# Mutating a minibinder against a PadR family regulator

The target is a bacterial PadR family transcriptional regulator.

Target sequence: MSAYEQMVKGNTPMLILSLLVEKPMHGYAIAKEIGQRTADLLRFREGTLYPTLHEMEQKGWIVGKWESTDGGRERKVYSITPQGLRELQRQQHAWQRFRNAVEAVMQRKSPPSAEGGVELCTT

Starting binder sequence: SREDEEEIARLERARREALARVARLRRRNGGRSVGDRVLADMFETYAHMASIAIERIRRRMAQ

Modelled complex:
């Protein structure tokens, strides 16, 4: 997995919250939207997301409700909570600070030494 | 070295692909989606980090 994929995958909770701000979604729809929006950089199977979704439920950021489909099959539909919205805002703010630090390195025209430098793409 | 040159090529390709994804996301839904803005910002930041990594490899190659 490239450092690129690792960076995006490491922010999967923020991505999920940002999707659920728009509307409630079941796990398959979440995986599909991540694939579409990342142009298939990240392709999750529904089962691959469940540990993350479970952890986010445990933290109270999302809530899942079982709903019946037209085929009689049940699926869990996730909705963002007020705590989840606050967490999304907190994570976006933290990401903005990281982005500002990266941009400051770019604008200095002399990158800092590796000991004190901005996070490298190699992880 | 050859390994360093191959790594620079990989980083340049990844940078181009990240910037292409930024452009695509900014065209979606008039750029108003929260999810699209979050992702575009992440890909743009990654492209900047790739530029920094390339520069560091080039300095190391000059030793």
């Amino acid at each position: 997995m490239s450092a690129y994929e690792q960076m995006v995958k490491g922010n999967t909770p923020m991505l999920i919250l940002s999707l659920l701000v728009e509307k409630p979604m079941h796990g398959y729809a979440i995986a599909k939207e991540i694939g579409q929006r990342t142009a298939d950089l990240l392709r999750f199977r529904e089962g691959t997301l469940y540990p993350t979704l479970h952890e986010m439920e445990q933290k109270g950021w999302i809530v899942g409700k079982w709903e019946s489909t037209d085929g009689g099959r049940e699926r869990k539909v996730y909705s963002i909570t007020p705590q989840g919205l606050r967490e999304l805002q907190r994570q976006q703010h933290a990401w903005q600070r990281f982005r500002n630090a990266v941009e400051a390195v770019m604008q200095r025209k002399s990158p800092p030494s590796a000991e004190g430098g901005v996070e490298l793409c190699t992880t | 070295s050859r390994e360093d040159e191959e790594e620079i090529a990989r980083l340049e390709r990844a940078r181009r692909e990240a910037l292409a994804r930024v452009a695509r996301l900014r065209r979606r839904n008039g750029g108003r989606s929260v999810g699209d803005r979050v992702l575009a910002d992440m890909f743009e930041t990654y492209a900047h980090m790739a530029s920094i990594a390339i520069e560091r490899i080039r300095r190391r190659m000059a030793q």

None of these binders has been made or assayed, so every structure and binding effect is a prediction.

1. What does threonine in place of Val38, in the binder's second helix, do? Predicted affinity stays about level. Valine touches the target's Met14, Ser18 and Gln92; threonine keeps Met14, leaves Ser18 and hydrogen bonds to Gln92. The binder's Asp41 also loses a hydrogen bond to target Trp95, so gains and losses may cancel. The starting design remains the parent sequence.

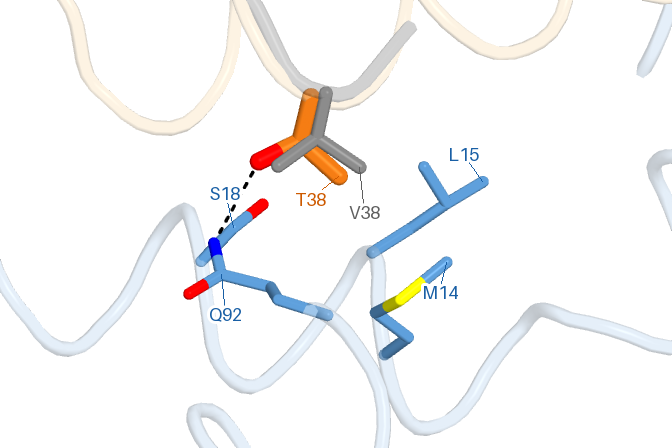
Threonine in place of Val38 near target Met14, Ser18 and Gln92, with the old side chain gray, the new one orange and target residues blue. Throughout, dashed lines are the polar contacts of just the one model drawn; a bond that most other predictions lack is treated as absent in the text.

2. How does the binder fare with tryptophan in place of Phe43 and isoleucine in place of Met49? Computed binding goes down, and the variant cannot be placed reliably. In the parent sequence, Phe43 nestles among the target's Tyr4, Val8, Thr38 and Leu41, while Met49 meets target Phe98 and Val102. A larger ring or a branched chain may fit poorly, but either mutation could be responsible.

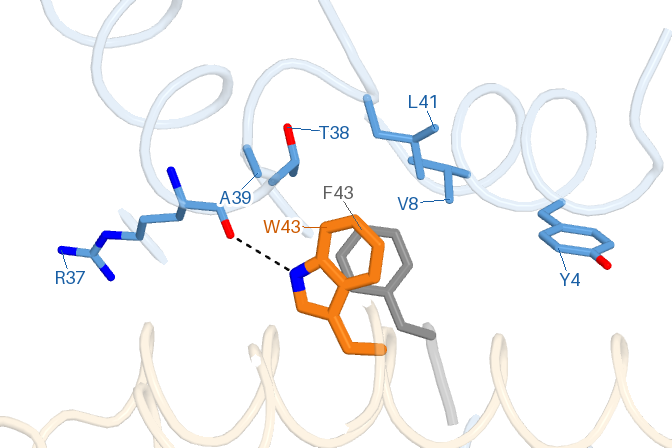
Tryptophan in place of Phe43, with target Tyr4, Val8, Thr38 and Leu41.

3. What about histidine in place of Arg28, in the binder's loop? Predicted affinity is lower, and the binding position is uncertain. Arg28 lies near the target's Arg37, so removing a positive charge might have been expected to help. The contacts do not explain the result.

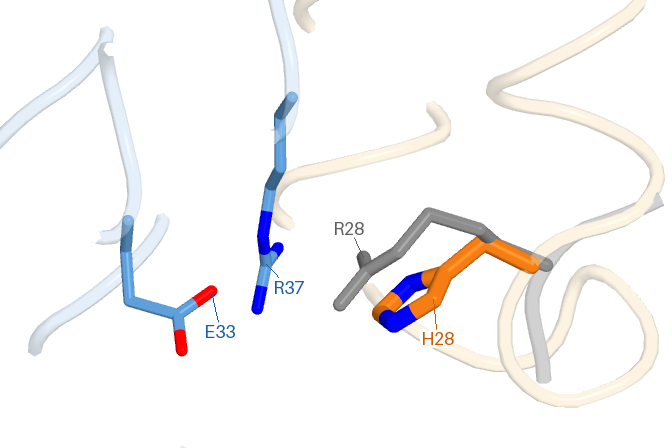
Histidine in place of Arg28, with target Glu33 and Arg37.

4. What follows from phenylalanine in place of Tyr46 and tyrosine in place of Met49? The calculation disfavors the pair and finds no dependable complex. Tyr46 originally rests against the target's Tyr4 and Met7. The flexible Met49 may suit target Phe98 and Val102 better than a rigid ring does, though this variant cannot separate the mutations.

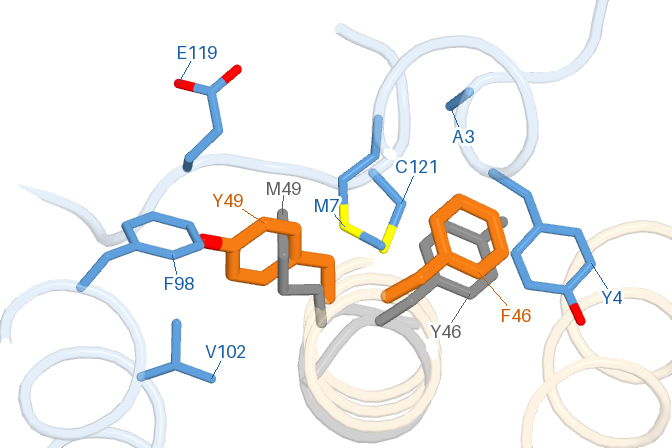
Tyrosine in place of Met49 and phenylalanine in place of Tyr46, laid onto the earlier design's pose near target Tyr4, Met7, Phe98 and Val102.

5. How do histidine in place of Val34 and valine in place of Met42 perform? Predicted affinity falls, with no trustworthy docking. Val34 touches the target's Ser18, while Met42 reaches target Val8, Asn11, Met14 and Trp95. Valine may be too short to span that patch.

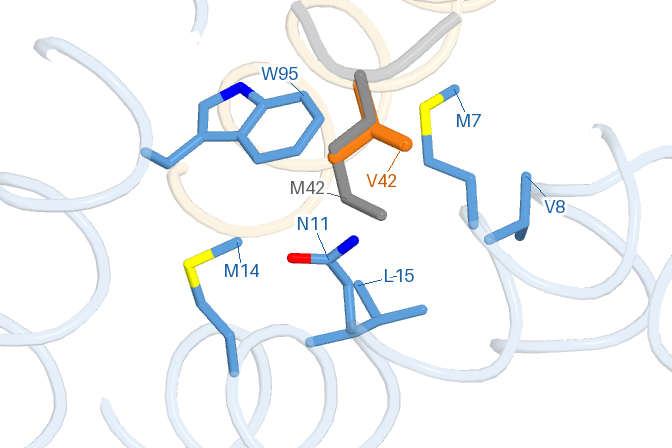
Valine in place of Met42, with target Val8, Asn11, Met14 and Trp95.

6. What happens with methionine in place of Arg21, in the first helix, and tyrosine in place of Arg56, in the second? Predicted affinity rises sharply. Arg21 hydrogen bonds to the target's Tyr4 and the backbone of its Thr38 and Ala39. Methionine instead lies against target Thr38 and Leu41, which plausibly suit a nonpolar chain. Target Tyr4 finds new hydrogen bond partners in binder Glu17 and the Ala14 backbone. Neither residue at 56 makes lasting contact. This variant becomes the parent sequence.

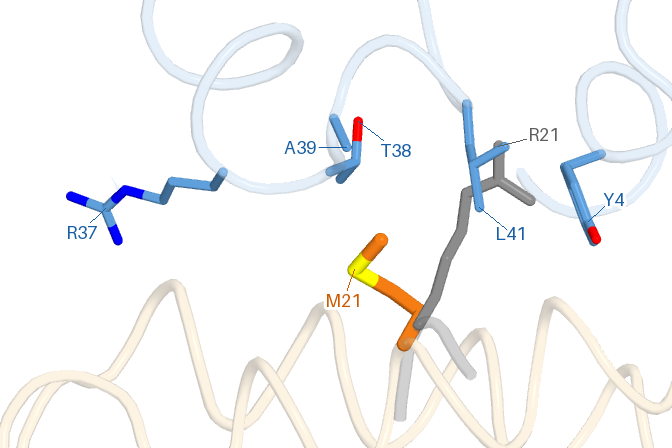
Methionine in place of Arg21, with target Tyr4, Thr38, Ala39 and Leu41.

7. What is the effect of tryptophan in place of Val38 and leucine in place of His48? Computed binding goes down steeply. Tryptophan leaves the target's Leu15 and Ser18 for its Asn11 and Trp95, and binder Met42 loses Asn11, which suggests crowding. Leucine keeps target Val102 but gives up histidine's contacts with Glu103 and Met106. Both mutations may contribute.

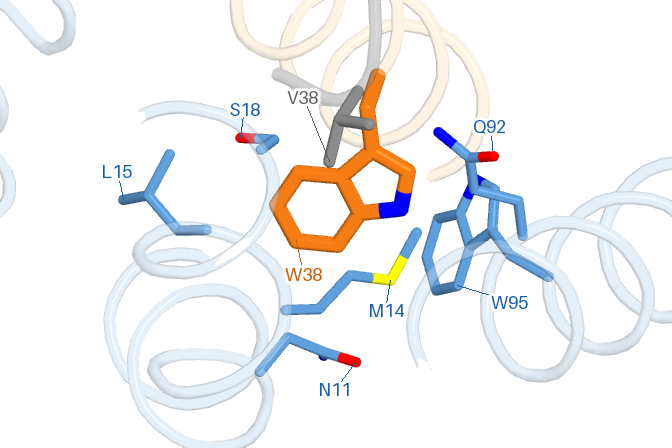
Tryptophan in place of Val38, with target Asn11, Met14, Leu15, Ser18 and Trp95.

8. Where do methionine in place of Leu25 and tryptophan in place of Tyr46 lead? To lower predicted affinity. Both keep their target partners, Arg37 for position 25 and Tyr4 and Met7 for position 46. Elsewhere, binder Glu17 loses its hydrogen bond to target Tyr4, and binder Met42 parts from target Met7. These indirect losses may matter, but neither mutation can be singled out.

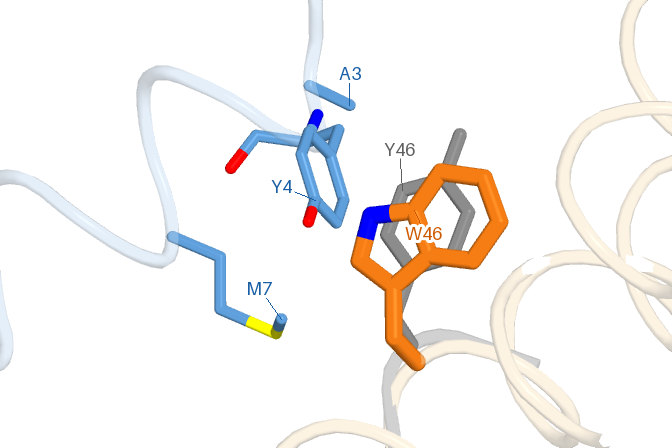
Tryptophan in place of Tyr46, with target Ala3, Tyr4 and Met7.

9. How does the calculation treat isoleucine in place of Met42 and alanine in place of Thr45? It disfavors them. Isoleucine touches only the target's Val8, where methionine reaches Met7, Asn11 and Trp95. Alanine keeps target Trp95 but loses Phe98 and Arg99. Shorter side chains probably leave the middle of the interface underfilled.

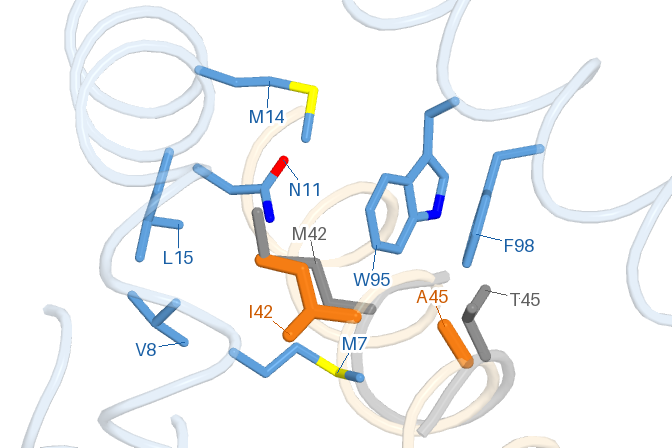
Isoleucine in place of Met42 and alanine in place of Thr45, with target Met7, Val8, Asn11, Trp95 and Phe98.

10. What comes of asparagine in place of Ala18 and lysine in place of Glu44? Predicted affinity is much lower. Ala18 only grazes the target's Tyr4, and asparagine makes no lasting contact. Glu44 forms a salt bridge with target Arg99, whereas lysine merely brushes target Glu103. Reversing the charge beside an arginine is the likelier cause, though it is not tested alone.

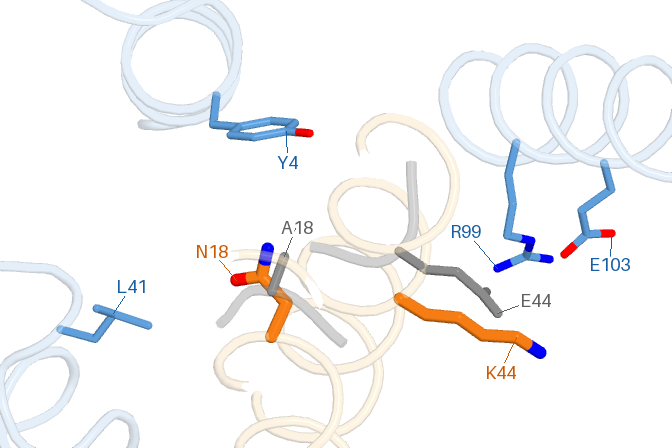
Lysine in place of Glu44 and asparagine in place of Ala18, with target Tyr4, Arg99 and Glu103.

11. What does phenylalanine in place of Tyr46 do by itself? Computed binding hardly moves. The ring still meets the target's Tyr4 and Met7 and adds Ala3, so the hydroxyl appears dispensable. That points toward Tyr49 as the trouble in variant 4, although the parent sequence has since changed.

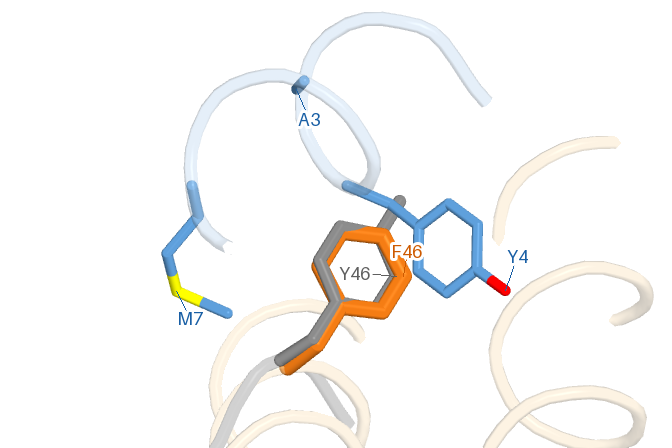
Phenylalanine in place of Tyr46, with target Ala3, Tyr4 and Met7.

12. What about histidine in place of Val34 with methionine in place of Thr45? Predicted affinity is essentially unchanged. Histidine retains the target's Ser18, and methionine adds target Val102 to Trp95, Phe98 and Arg99, while a few contacts elsewhere lapse. Tolerance of histidine here casts suspicion on Val42 in variant 5. The parent sequence stays.

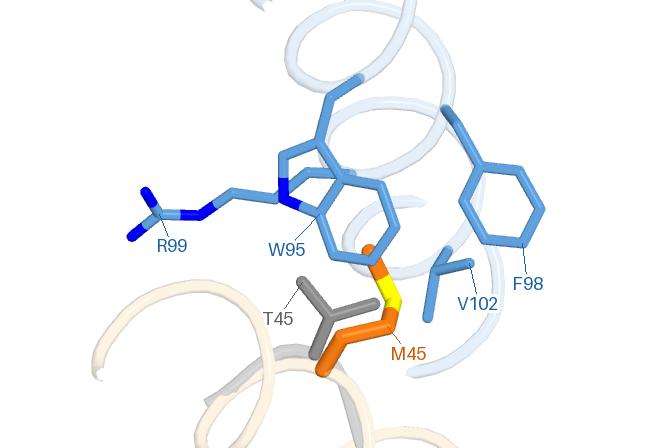
Methionine in place of Thr45, with target Trp95, Phe98, Arg99 and Val102.

13. How does threonine in place of Val38 behave in the current parent sequence? Predicted affinity is higher. Both side chains touch the target's Met14, Leu15 and Ser18, and binder Ile52 gains target Val102. These contacts explain little, and since the same mutation was neutral in variant 1, its benefit seems to depend on the surrounding sequence. Thr38 is carried forward.

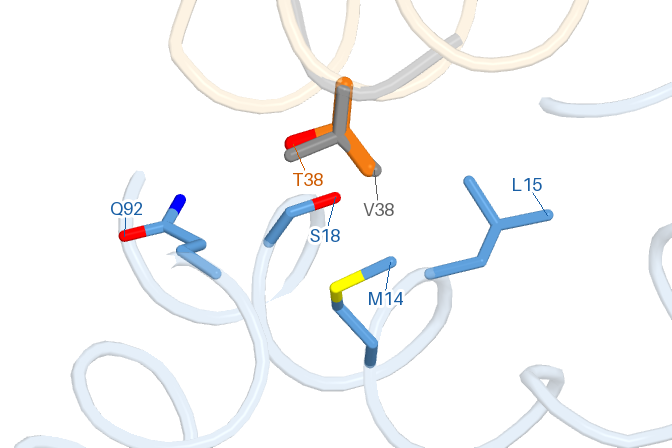
Threonine in place of Val38, with target Met14, Leu15 and Ser18.

14. What results from glycine in place of Ser33, in the loop, and serine in place of Asp41, in the second helix? Computed binding goes up. Glycine gives up hydrogen bonds to the target's Glu22 and Arg37, but binder Thr38 and the Gly35 backbone now hydrogen bond to target Ser18, perhaps because a more flexible loop settles closer. Ser41 exchanges a salt bridge with target Arg99 for a hydrogen bond to target Trp95. The pair shares the credit and joins the parent sequence.

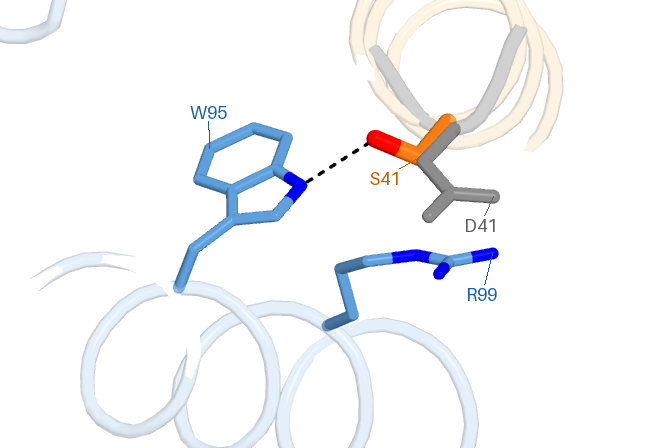
Serine in place of Asp41, with target Trp95 and Arg99.

15. How do proline in place of Glu17 and glutamine in place of Asp36 turn out? Predicted affinity falls. Proline loses glutamate's hydrogen bond to the target's Tyr4, scarcely reaches target Leu41 and may distort the first helix. Glutamine reduces the salt bridge with target Arg37 to a hydrogen bond. Removing the negative charge near target Glu22 apparently does not compensate.

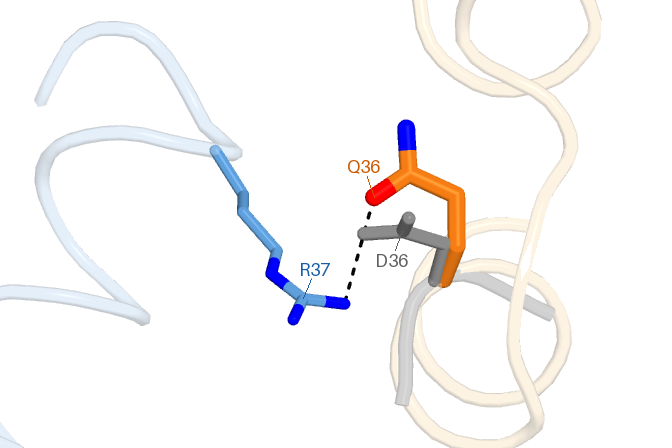
Glutamine in place of Asp36, with target Arg37.

16. What happens with tyrosine in place of Arg28 and phenylalanine in place of Asp36? The calculation strongly disfavors this variant. Arg28's salt bridge to the target's Glu33 disappears, as does Asp36's to target Arg37. Tyrosine lies against target Gln36 and Arg37, phenylalanine reaches Leu15, Ser18 and Leu19, and the binder shifts position. Ring contacts seem a poor substitute for these charge pairs.

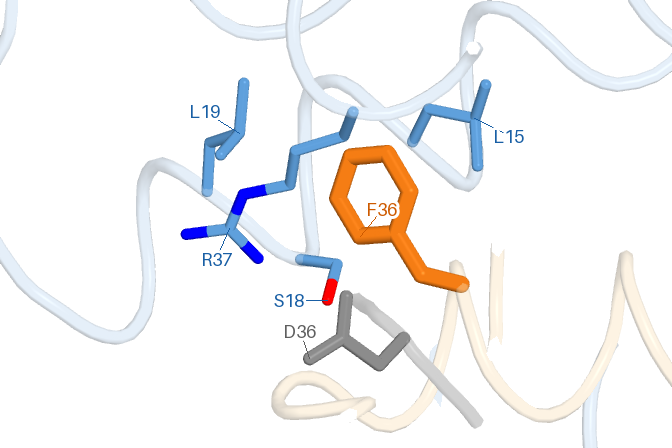
Phenylalanine in place of Asp36, with target Leu15, Ser18, Leu19 and Arg37.

17. What does phenylalanine in place of Tyr46 do in this parent sequence? Predicted affinity holds steady. Both rings cover the target's Ala3, Tyr4 and Met7, again suggesting that the ring matters more than the hydroxyl. Tyrosine stays.

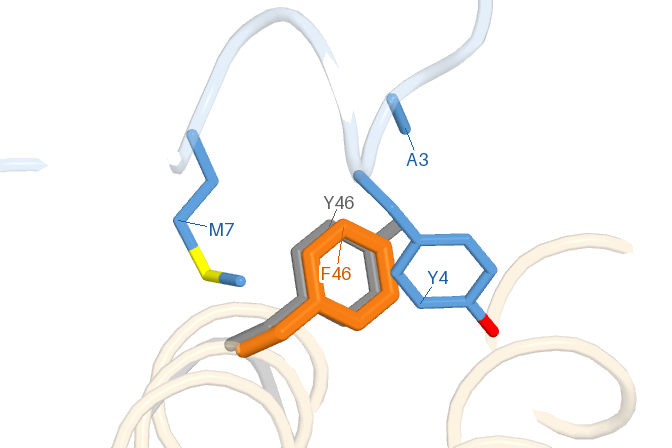
Phenylalanine in place of Tyr46, with target Ala3, Tyr4 and Met7.

18. What is the effect of arginine in place of Tyr56, restoring the starting residue? Computed binding is about the same. Tyrosine only skims the target's Lys109, and arginine has no stable partner. This suggests that Met21 supplied most of the gain in variant 6. The parent sequence keeps Tyr56.

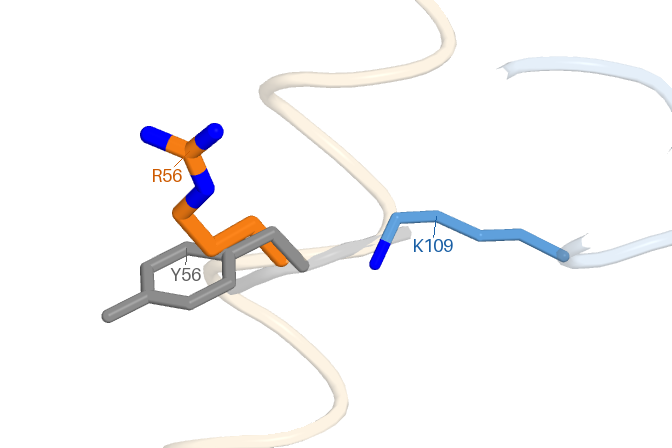
Arginine in place of Tyr56, with target Lys109.

19. How do tryptophan in place of Tyr46 and tyrosine in place of Arg59 compare with the parent sequence? The calculation has no clear preference. Tryptophan keeps the target's Tyr4 and Met7 and swaps Ala3 for Val8. Tyr59 loses a hydrogen bond to the backbone of target Lys109 but also removes a nearby like charge. Position 46 can apparently accept a larger ring in this setting.

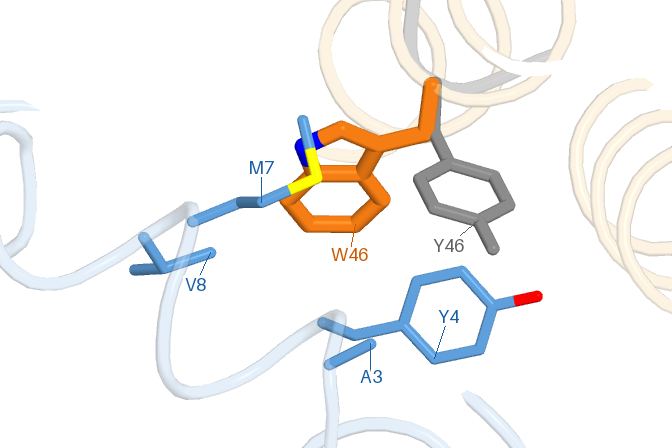
Tryptophan in place of Tyr46, with target Ala3, Tyr4, Met7 and Val8.

The best design is variant 14, with a confidently modelled interface and much higher predicted affinity than the start. It carries Met21, Gly33, Thr38, Ser41 and Tyr56.

Final binder sequence: SREDEEEIARLERARREALAMVARLRRRNGGRGVGDRTLASMFETYAHMASIAIEYIRRRMAQ

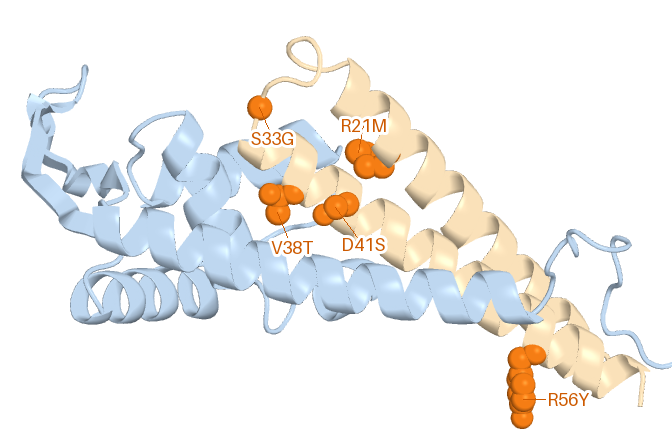
The final complex, with the target pale blue, the binder pale orange and side chains that differ from the start as orange spheres.

The predictions favor a nonpolar core along the binder's second helix: Met42 reaching the target's Met7 and Trp95, Phe43 against its Tyr4 and Leu41, an aromatic ring at 46 over its Tyr4 and Met7, and Met49 against its Phe98 and Val102. On the first helix, they favor methionine at 21 beside target Thr38 and Leu41.

Around that core, they favor a small threonine at binder position 38 near target Ser18, and Gly33 together with Ser41. The binder's Glu17, Arg28, Asp36 and Glu44 are worth keeping opposite the target's Tyr4, Glu33, Arg37 and Arg99, respectively. Position 56 matters little.

Disfavored variants carry bulk at 38, short branched chains at 42, replacements at 43 or 49, proline at 17, or the loss of a salt bridge at 28, 36 or 44. Most of these mutations come in pairs, so each individual warning remains an inference.